The target was a response regulator from Pontibacter, possibly just one domain of the protein. The binding site combined a helical surface with neighboring loops, and the starting design was an 89-residue minibinder that met it with two helices.

Target sequence: MRIAIFENEYDAAVRTPFQAVNIIYFNNSLSVENFPSSQAFGKFYKINQYDKVFIDIDLSKNSEMDGFDVAREILKLGYPETRIIILTGHLGIQAKIVEKGLPKLKVVTKPIFLDDLRAALQ

Starting binder: MKKKKRKIFKRIKRLKMFLRFLINAQKRLERGFKKEMKAILNNDDEDDEEKEEKIEALAKEVQRFQDRLIELLIFLQKLIRKIKKEEKK

Predicted structure:
Amino acid sequence: MRIAIFENEYDAAVRTPFQAVNIIYFNNSLSVENFPSSQAFGKFYKINQYDKVFIDIDLSKNSEMDGFDVAREILKLGYPETRIIILTGHLGIQAKIVEKGLPKLKVVTKPIFLDDLRAALQ
Amino acid sequence: MKKKKRKIFKRIKRLKMFLRFLINAQKRLERGFKKEMKAILNNDDEDDEEKEEKIEALAKEVQRFQDRLIELLIFLQKLIRKIKKEEKK
Repeated sequence: MRIAIFENEYDAAVRTPFQAVNIIYFNNSLSVENFPSSQAFGKFYKINQYDKVFIDIDLSKNSEMDGFDVAREILKLGYPETRIIILTGHLGIQAKIVEKGLPKLKVVTKPIFLDDLRAALQ
Repeated sequence: MKKKKRKIFKRIKRLKMFLRFLINAQKRLERGFKKEMKAILNNDDEDDEEKEEKIEALAKEVQRFQDRLIELLIFLQKLIRKIKKEEKK
């Protein structure tokens, strides 16, 4: 299973839970790639190579596109909404997702707990 | 032959019990975080910015503790796998 993670602070909060879930529950079968910005990913037609995409809403600091922009762009390319997971430390994010004109997407809140991550990866 | 395999099996069983204990500690940490976050949100004496600051600080503290638990979980799972691999030799 190939996983793309749009996250500018990957090492601080995101890498460790993914490593744990991969080792404990997925027998190291997950292939995880981090992209700290939209421009680091490059051309979005490549998104179809990934089985799931995790997008941090707060991507915008050093990124040309924020997390909502990334989600919108891959949806325009026909990427299935069921494969998109939003990462957030913010409350009430489902209301904001709808406000941005996006469909109801799966959400994993930070801090990332192993059971929540395991469920999102299934 | 059988005695050596029983010793290895008992060692793996003990490690798996400790792994389960750490996974349950992770779940208790999650419940504690959610309880404290709810208490912060329900404090009518503070505005949204004060609540957000407190929630962010709580989340960072919980993340540090979770990272320590996860390091032990990863270590134990790797150890169990190594012992199982040595059994086949």

All structures and outcomes here came from prediction, not measurement. Each mutant was built on, and compared with, the best design so far, called the reference.

## Mutant 1: I74V

The binding outlook for I74V was likely neutral. On the binder's second helix, Ile74 had rested against target Gln19, Ala20 and Ile23. Valine, one carbon smaller, let go of Gln19 but kept both nonpolar neighbors. The reference stayed.

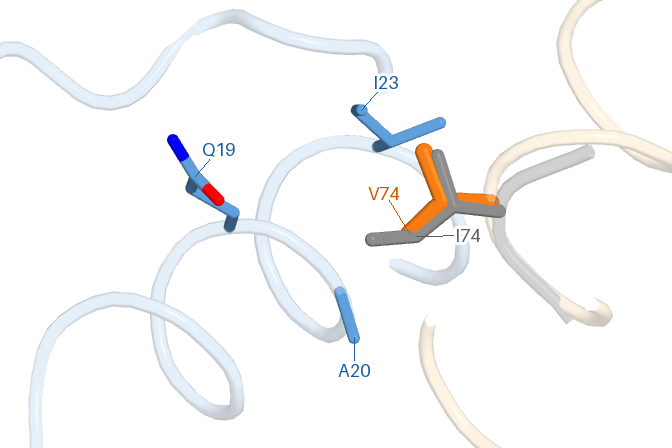
I74V beside target Gln19, Ala20 and Ile23, with the old side chain gray, the new one orange and target residues blue. Throughout, dashed lines are the polar contacts of just the one model drawn; the text follows the consensus of the predictions, so the two can differ.

## Mutant 2: Q77N

Here Q77N kept predicted binding steady. The shorter amide, further along the second helix, still lay against target Ile23, and binder Ile70 picked up target Ala20. The edit was not kept.

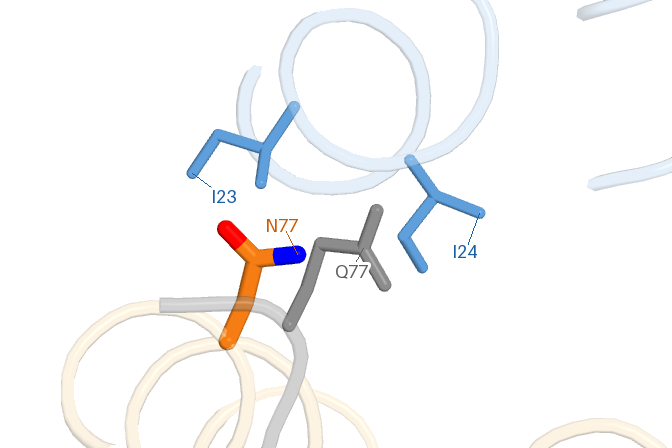
Q77N with target Ile23 and Ile24.

## Mutant 3: E52A

My read on E52A was a probable loss in affinity. Glu52, on the second helix, had only grazed target His90, yet with alanine no reliable bound arrangement emerged. So light a contact did not explain the result, and the edit was dropped.

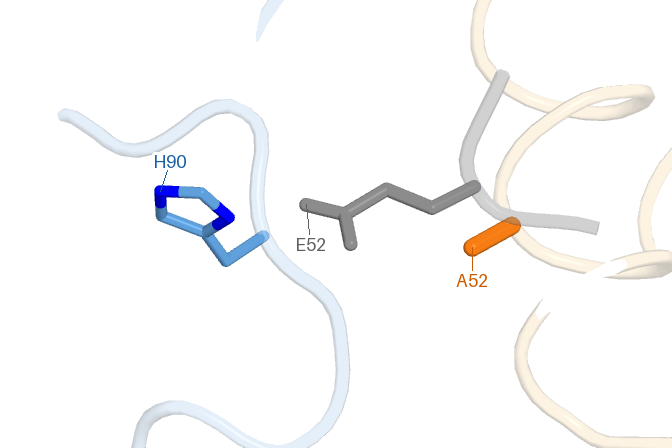
E52A near target His90.

## Mutant 4: Q26V/Q66L

Introduced together, Q26V/Q66L made a neutral change for predicted binding. Valine on the first helix touched target Leu114, as glutamine had. Leucine on the second stayed against target Phe113 but could not make Gln66's hydrogen bond to the target's Ile112 backbone. Binder Ile55 also gained target Leu91. Nonpolar contact may have offset the lost bond, but neither edit was tested alone or kept.

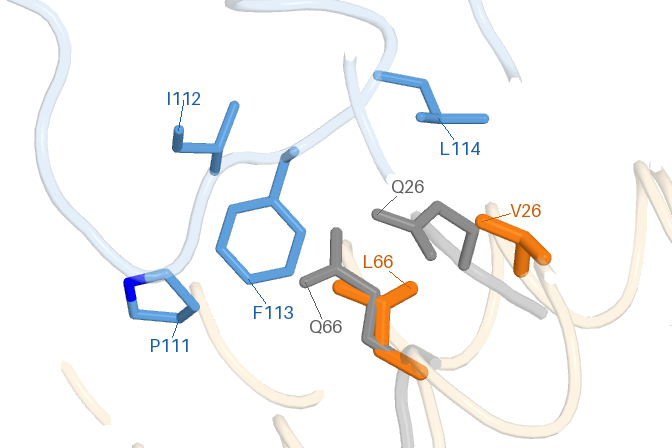
Q26V/Q66L with target Pro111, Ile112, Phe113 and Leu114.

## Mutant 5: K78R

For K78R, the binding outlook was likely neutral. Lysine and arginine, both long and positive, merely brushed target Ile23 from the second helix. The reference was unchanged.

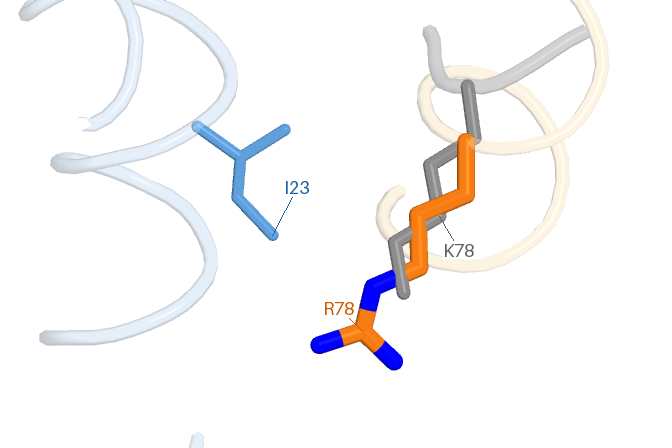
K78R near target Ile23.

## Mutant 6: Q63R

Here Q63R raised predicted binding. Gln63, on the second helix, had leaned on target Ala13 and Pro111, whereas arginine only skimmed Ala12 and Ala13.

The binder also shifted. Its Ile23 met target Ile24, and its Glu30 moved away from the like-charged target Asp116, settling against Leu114 and hydrogen-bonding to that residue's backbone. Binder Phe33 and Ile70 lost target Pro111 and Pro17, respectively. The benefit plausibly came from this reseating more than from arginine's own contacts. This mutant became the reference.

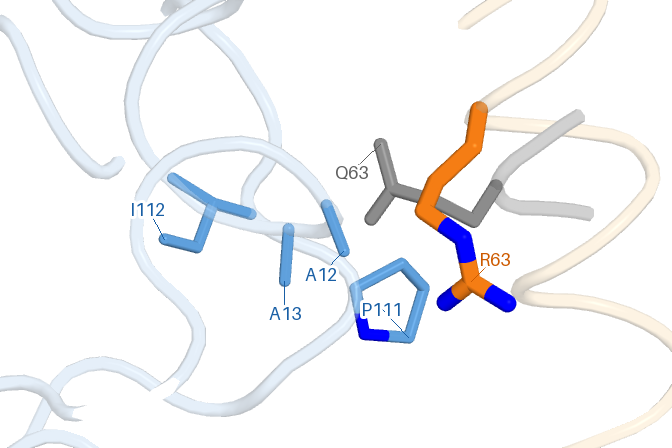
Q63R with target Ala12, Ala13, Pro111 and Ile112.

## Mutant 7: D48K

I read D48K as probably making no real difference to affinity. Lysine on the second helix lay against target Leu91, which aspartate had scarcely reached, while binder Gln26 lost target Leu114. The charge reversal was not retained.

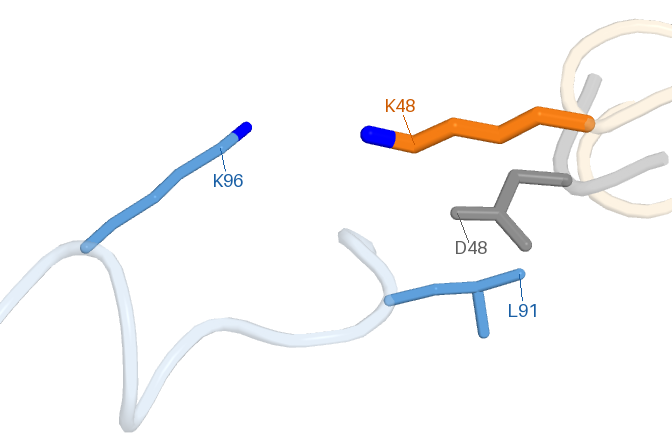
D48K with target Leu91 and Lys96.

## Mutant 8: I70H

In this binder, I70H was a setback for predicted binding. Ile70, on the second helix, had covered target Thr16 and Ala20. Histidine kept Thr16 and hydrogen-bonded to Gln19 but left Ala20, and binder Glu30 lost a bond to the target's Asp115 backbone. A polar ring seemed a poor replacement for hydrocarbon here, even with a new hydrogen bond. Isoleucine remained.

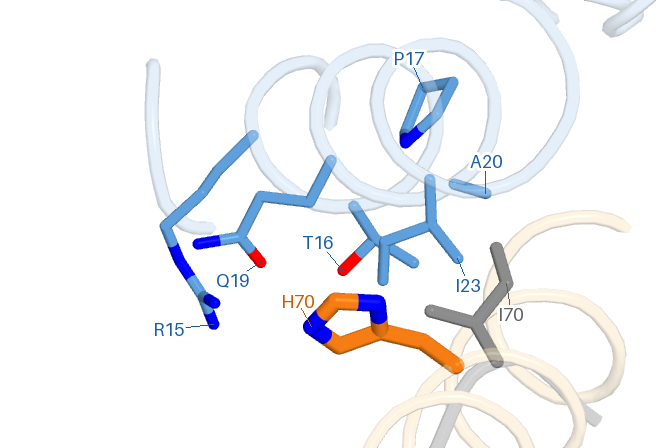
I70H among target Thr16, Gln19 and Ala20.

## Mutant 9: E30F

The binding outlook for E30F was likely strongly negative. From the first helix, Glu30 had touched target Phe113 and Leu114 and hydrogen-bonded to the backbone of Leu114 and Asp115, despite sharing Asp115's charge. Phenylalanine retained only Phe113.

The binder moved, and its Lys34 lost both target Phe113 and a salt bridge to Asp116. Binder Ala59 also left target Pro111. New contacts from the second helix to target Pro17 and Gln19 evidently did not compensate. Glutamate's backbone bonds had probably anchored this region, and the edit was discarded.

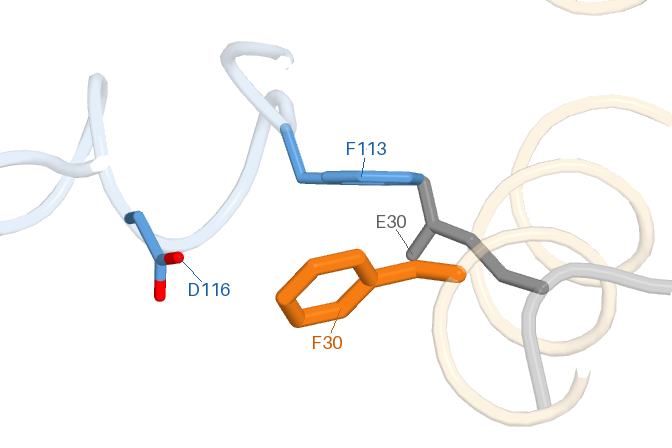
E30F with target Phe113 and Asp116, the old binder laid onto the new pose.

## Mutant 10: I70L

Here I70L raised predicted binding substantially. Leucine kept isoleucine's contacts with target Thr16 and Ala20 and added Gln19. Binder Leu73 also reached target Ala20, although binder Gln26 lost target Leu114.

Histidine had reached Gln19 too, so that contact alone was an unlikely explanation. Leucine probably fitted better because it extended there while staying nonpolar and covering Ala20. It also generally suits helices better than isoleucine does. This mutant became the reference.

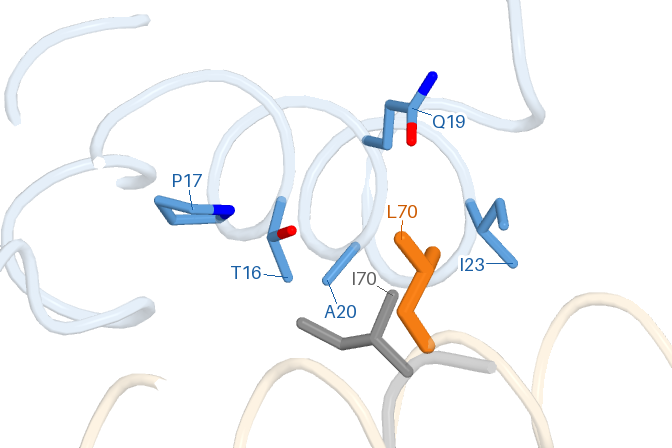
I70L among target Thr16, Gln19 and Ala20.

## Mutant 11: M37W/Q77V

My read on M37W/Q77V was probably no real change in affinity. On the first helix, tryptophan kept methionine's contact with target Phe113 and added Thr109. Valine gave up Gln77's hydrogen bond to target Asn28 and most of its contact with Ile23. The effects may have canceled, or both may have been small. Neither edit was kept.

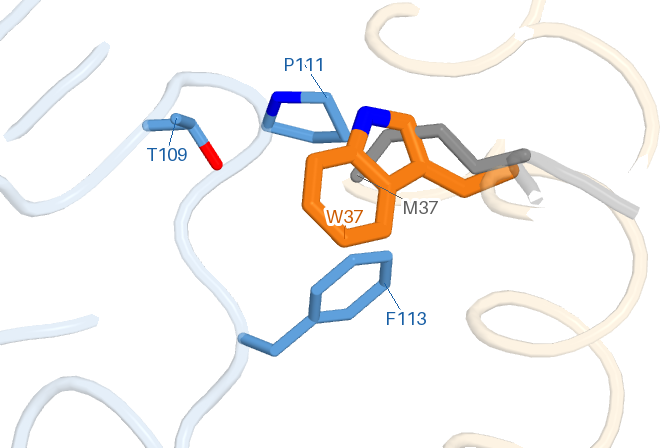
M37W with target Thr109, Pro111 and Phe113.

## Mutant 12: K16R

Introducing K16R was neutral for predicted binding. This first-helix position made no consistent contact with the target as either residue, and lysine stayed.

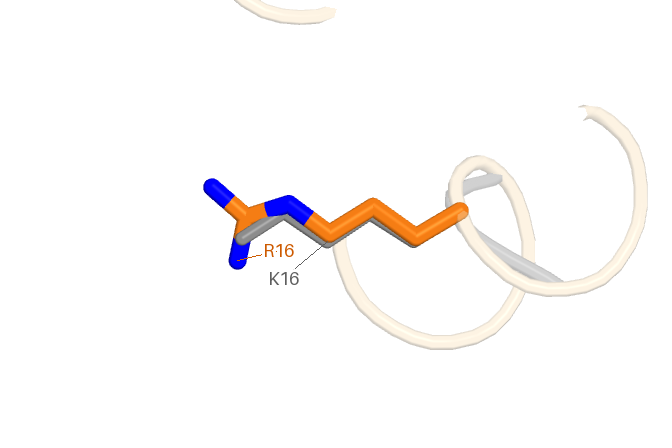
K16R, with no target residue close enough to draw.

## Mutant 13: K34R

The outlook for binding with K34R was likely neutral. Like lysine, arginine reached from the first helix to lie against target Phe113 and form a salt bridge with Asp116. Binder Gln26 regained target Leu114, but the reference stood.

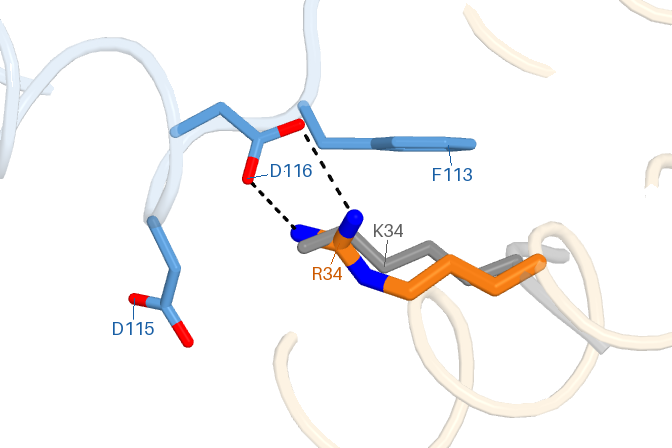
K34R with target Phe113, Asp115 and Asp116.

## Mutant 14: N24D

Here N24D left predicted binding steady. It added a negative charge on the first helix, where neither side chain consistently met the target. It was not kept.

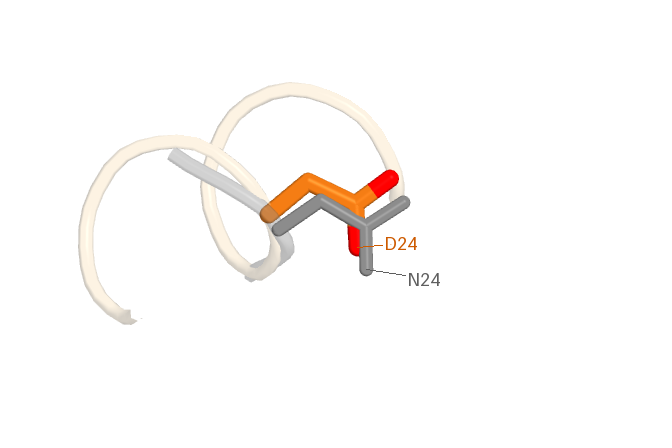
N24D, with no target residue near enough to show.

## Mutant 15: K34N

I read K34N as a probable large loss in affinity. Short, uncharged asparagine lost both of lysine's target partners, Phe113 and Asp116. The binder shifted: its Glu30 lost the bond to the target's Leu114 backbone and approached the like-charged Asp116, and its Ile23 left target Ile24. Binder Gln26 and Phe33 gained contacts, apparently to little effect.

Since arginine had been tolerated, this position seemed to need length and positive charge, though asparagine removed both at once. Lysine was retained.

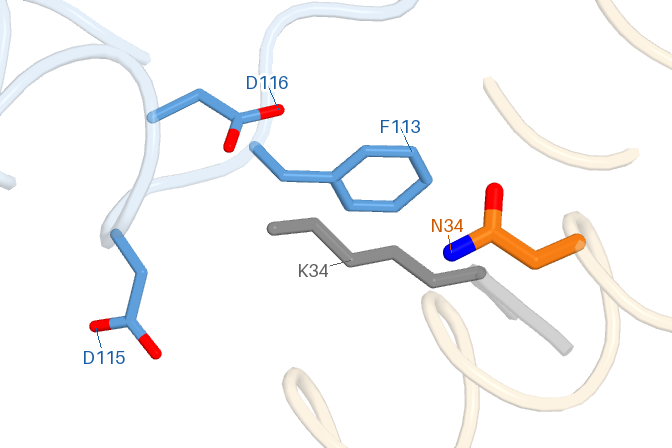
K34N with target Phe113, Asp115 and Asp116.

## Mutant 16: K27Q/L69F

Introduced into this binder, K27Q/L69F was an improvement for predicted binding. On the first helix, Lys27 had sat near the similarly positive target Arg118, whereas glutamine hydrogen-bonded to target Tyr25. On the second, Leu69 had hardly reached target Leu114, while the larger phenylalanine contacted both Leu114 and Ile24. Binder Gln77 lost its bond to target Asn28.

Relieved repulsion and fuller hydrophobic contact were both plausible causes, and their shares could not be separated. Both edits entered the reference.

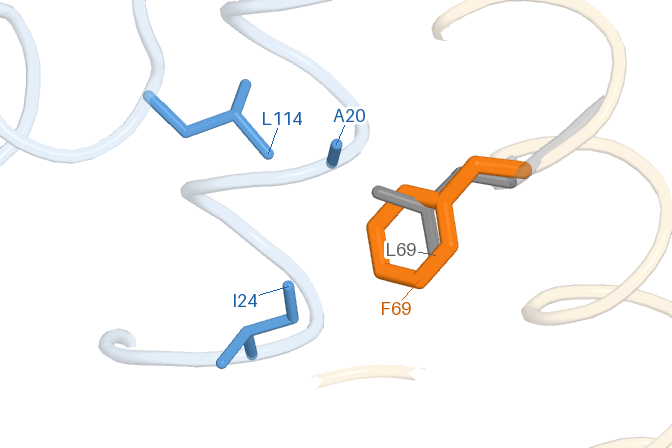
L69F with target Ala20, Ile24 and Leu114.

## Mutant 17: K34R

On the updated reference, the binding outlook for K34R was again likely neutral. Lysine now formed salt bridges with target Asp115 and Asp116. Arginine kept Asp116 and the Phe113 contact but lost Asp115, while binder Glu30 no longer crowded that aspartate. Lysine stayed.

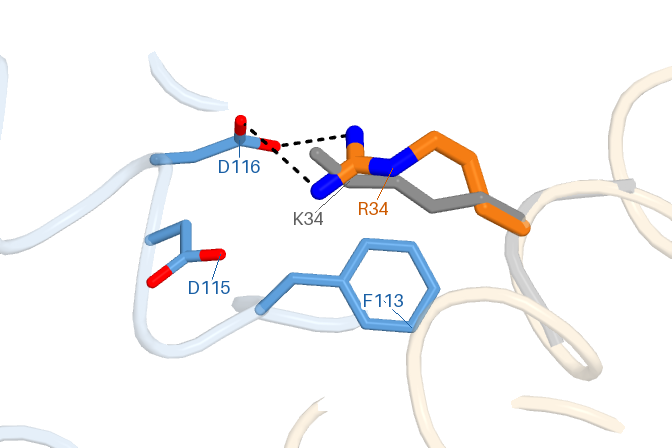
K34R beside target Phe113, Asp115 and Asp116.

## The final design and the target's preferences

The best design was mutant 16, carrying K27Q/Q63R/L69F/I70L. Its predicted binding was far better than the starting design's, and its interface was modeled with confidence.

Final binder: MKKKKRKIFKRIKRLKMFLRFLINAQQRLERGFKKEMKAILNNDDEDDEEKEEKIEALAKEVRRFQDRFLELLIFLQKLIRKIKKEEKK

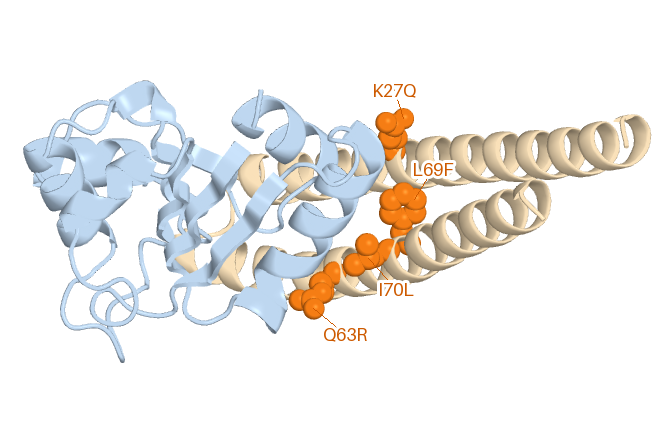
The final complex, with the target pale blue, the binder pale orange and side chains that differ from the start as orange spheres.

The predictions favored nonpolar cover for the target's helical surface, especially leucine at binder position 70 over target Thr16, Gln19 and Ala20. They also favored binder Phe69 spanning target Ile24 and Leu114 together with Gln27 bonding to target Tyr25, though only as a pair. Arginine was preferred to glutamine at binder position 63, where it finally hydrogen-bonded to the target's Ala12 backbone.

Around target Phe113, which binder Phe33, Met37 and Val62 helped cover, the predictions favored two polar anchors: glutamate at binder position 30 for backbone hydrogen bonding, and lysine or arginine at 34 to reach target Asp116. Binder Glu52, ultimately bonded to the target's Leu91 backbone, also appeared worth keeping.

The changes to avoid in the binder were phenylalanine at 30, a short neutral residue at 34, alanine at 52 and histidine at 70. Conservative swaps at 74, 77 and 78, or away from the interface, made little predicted difference.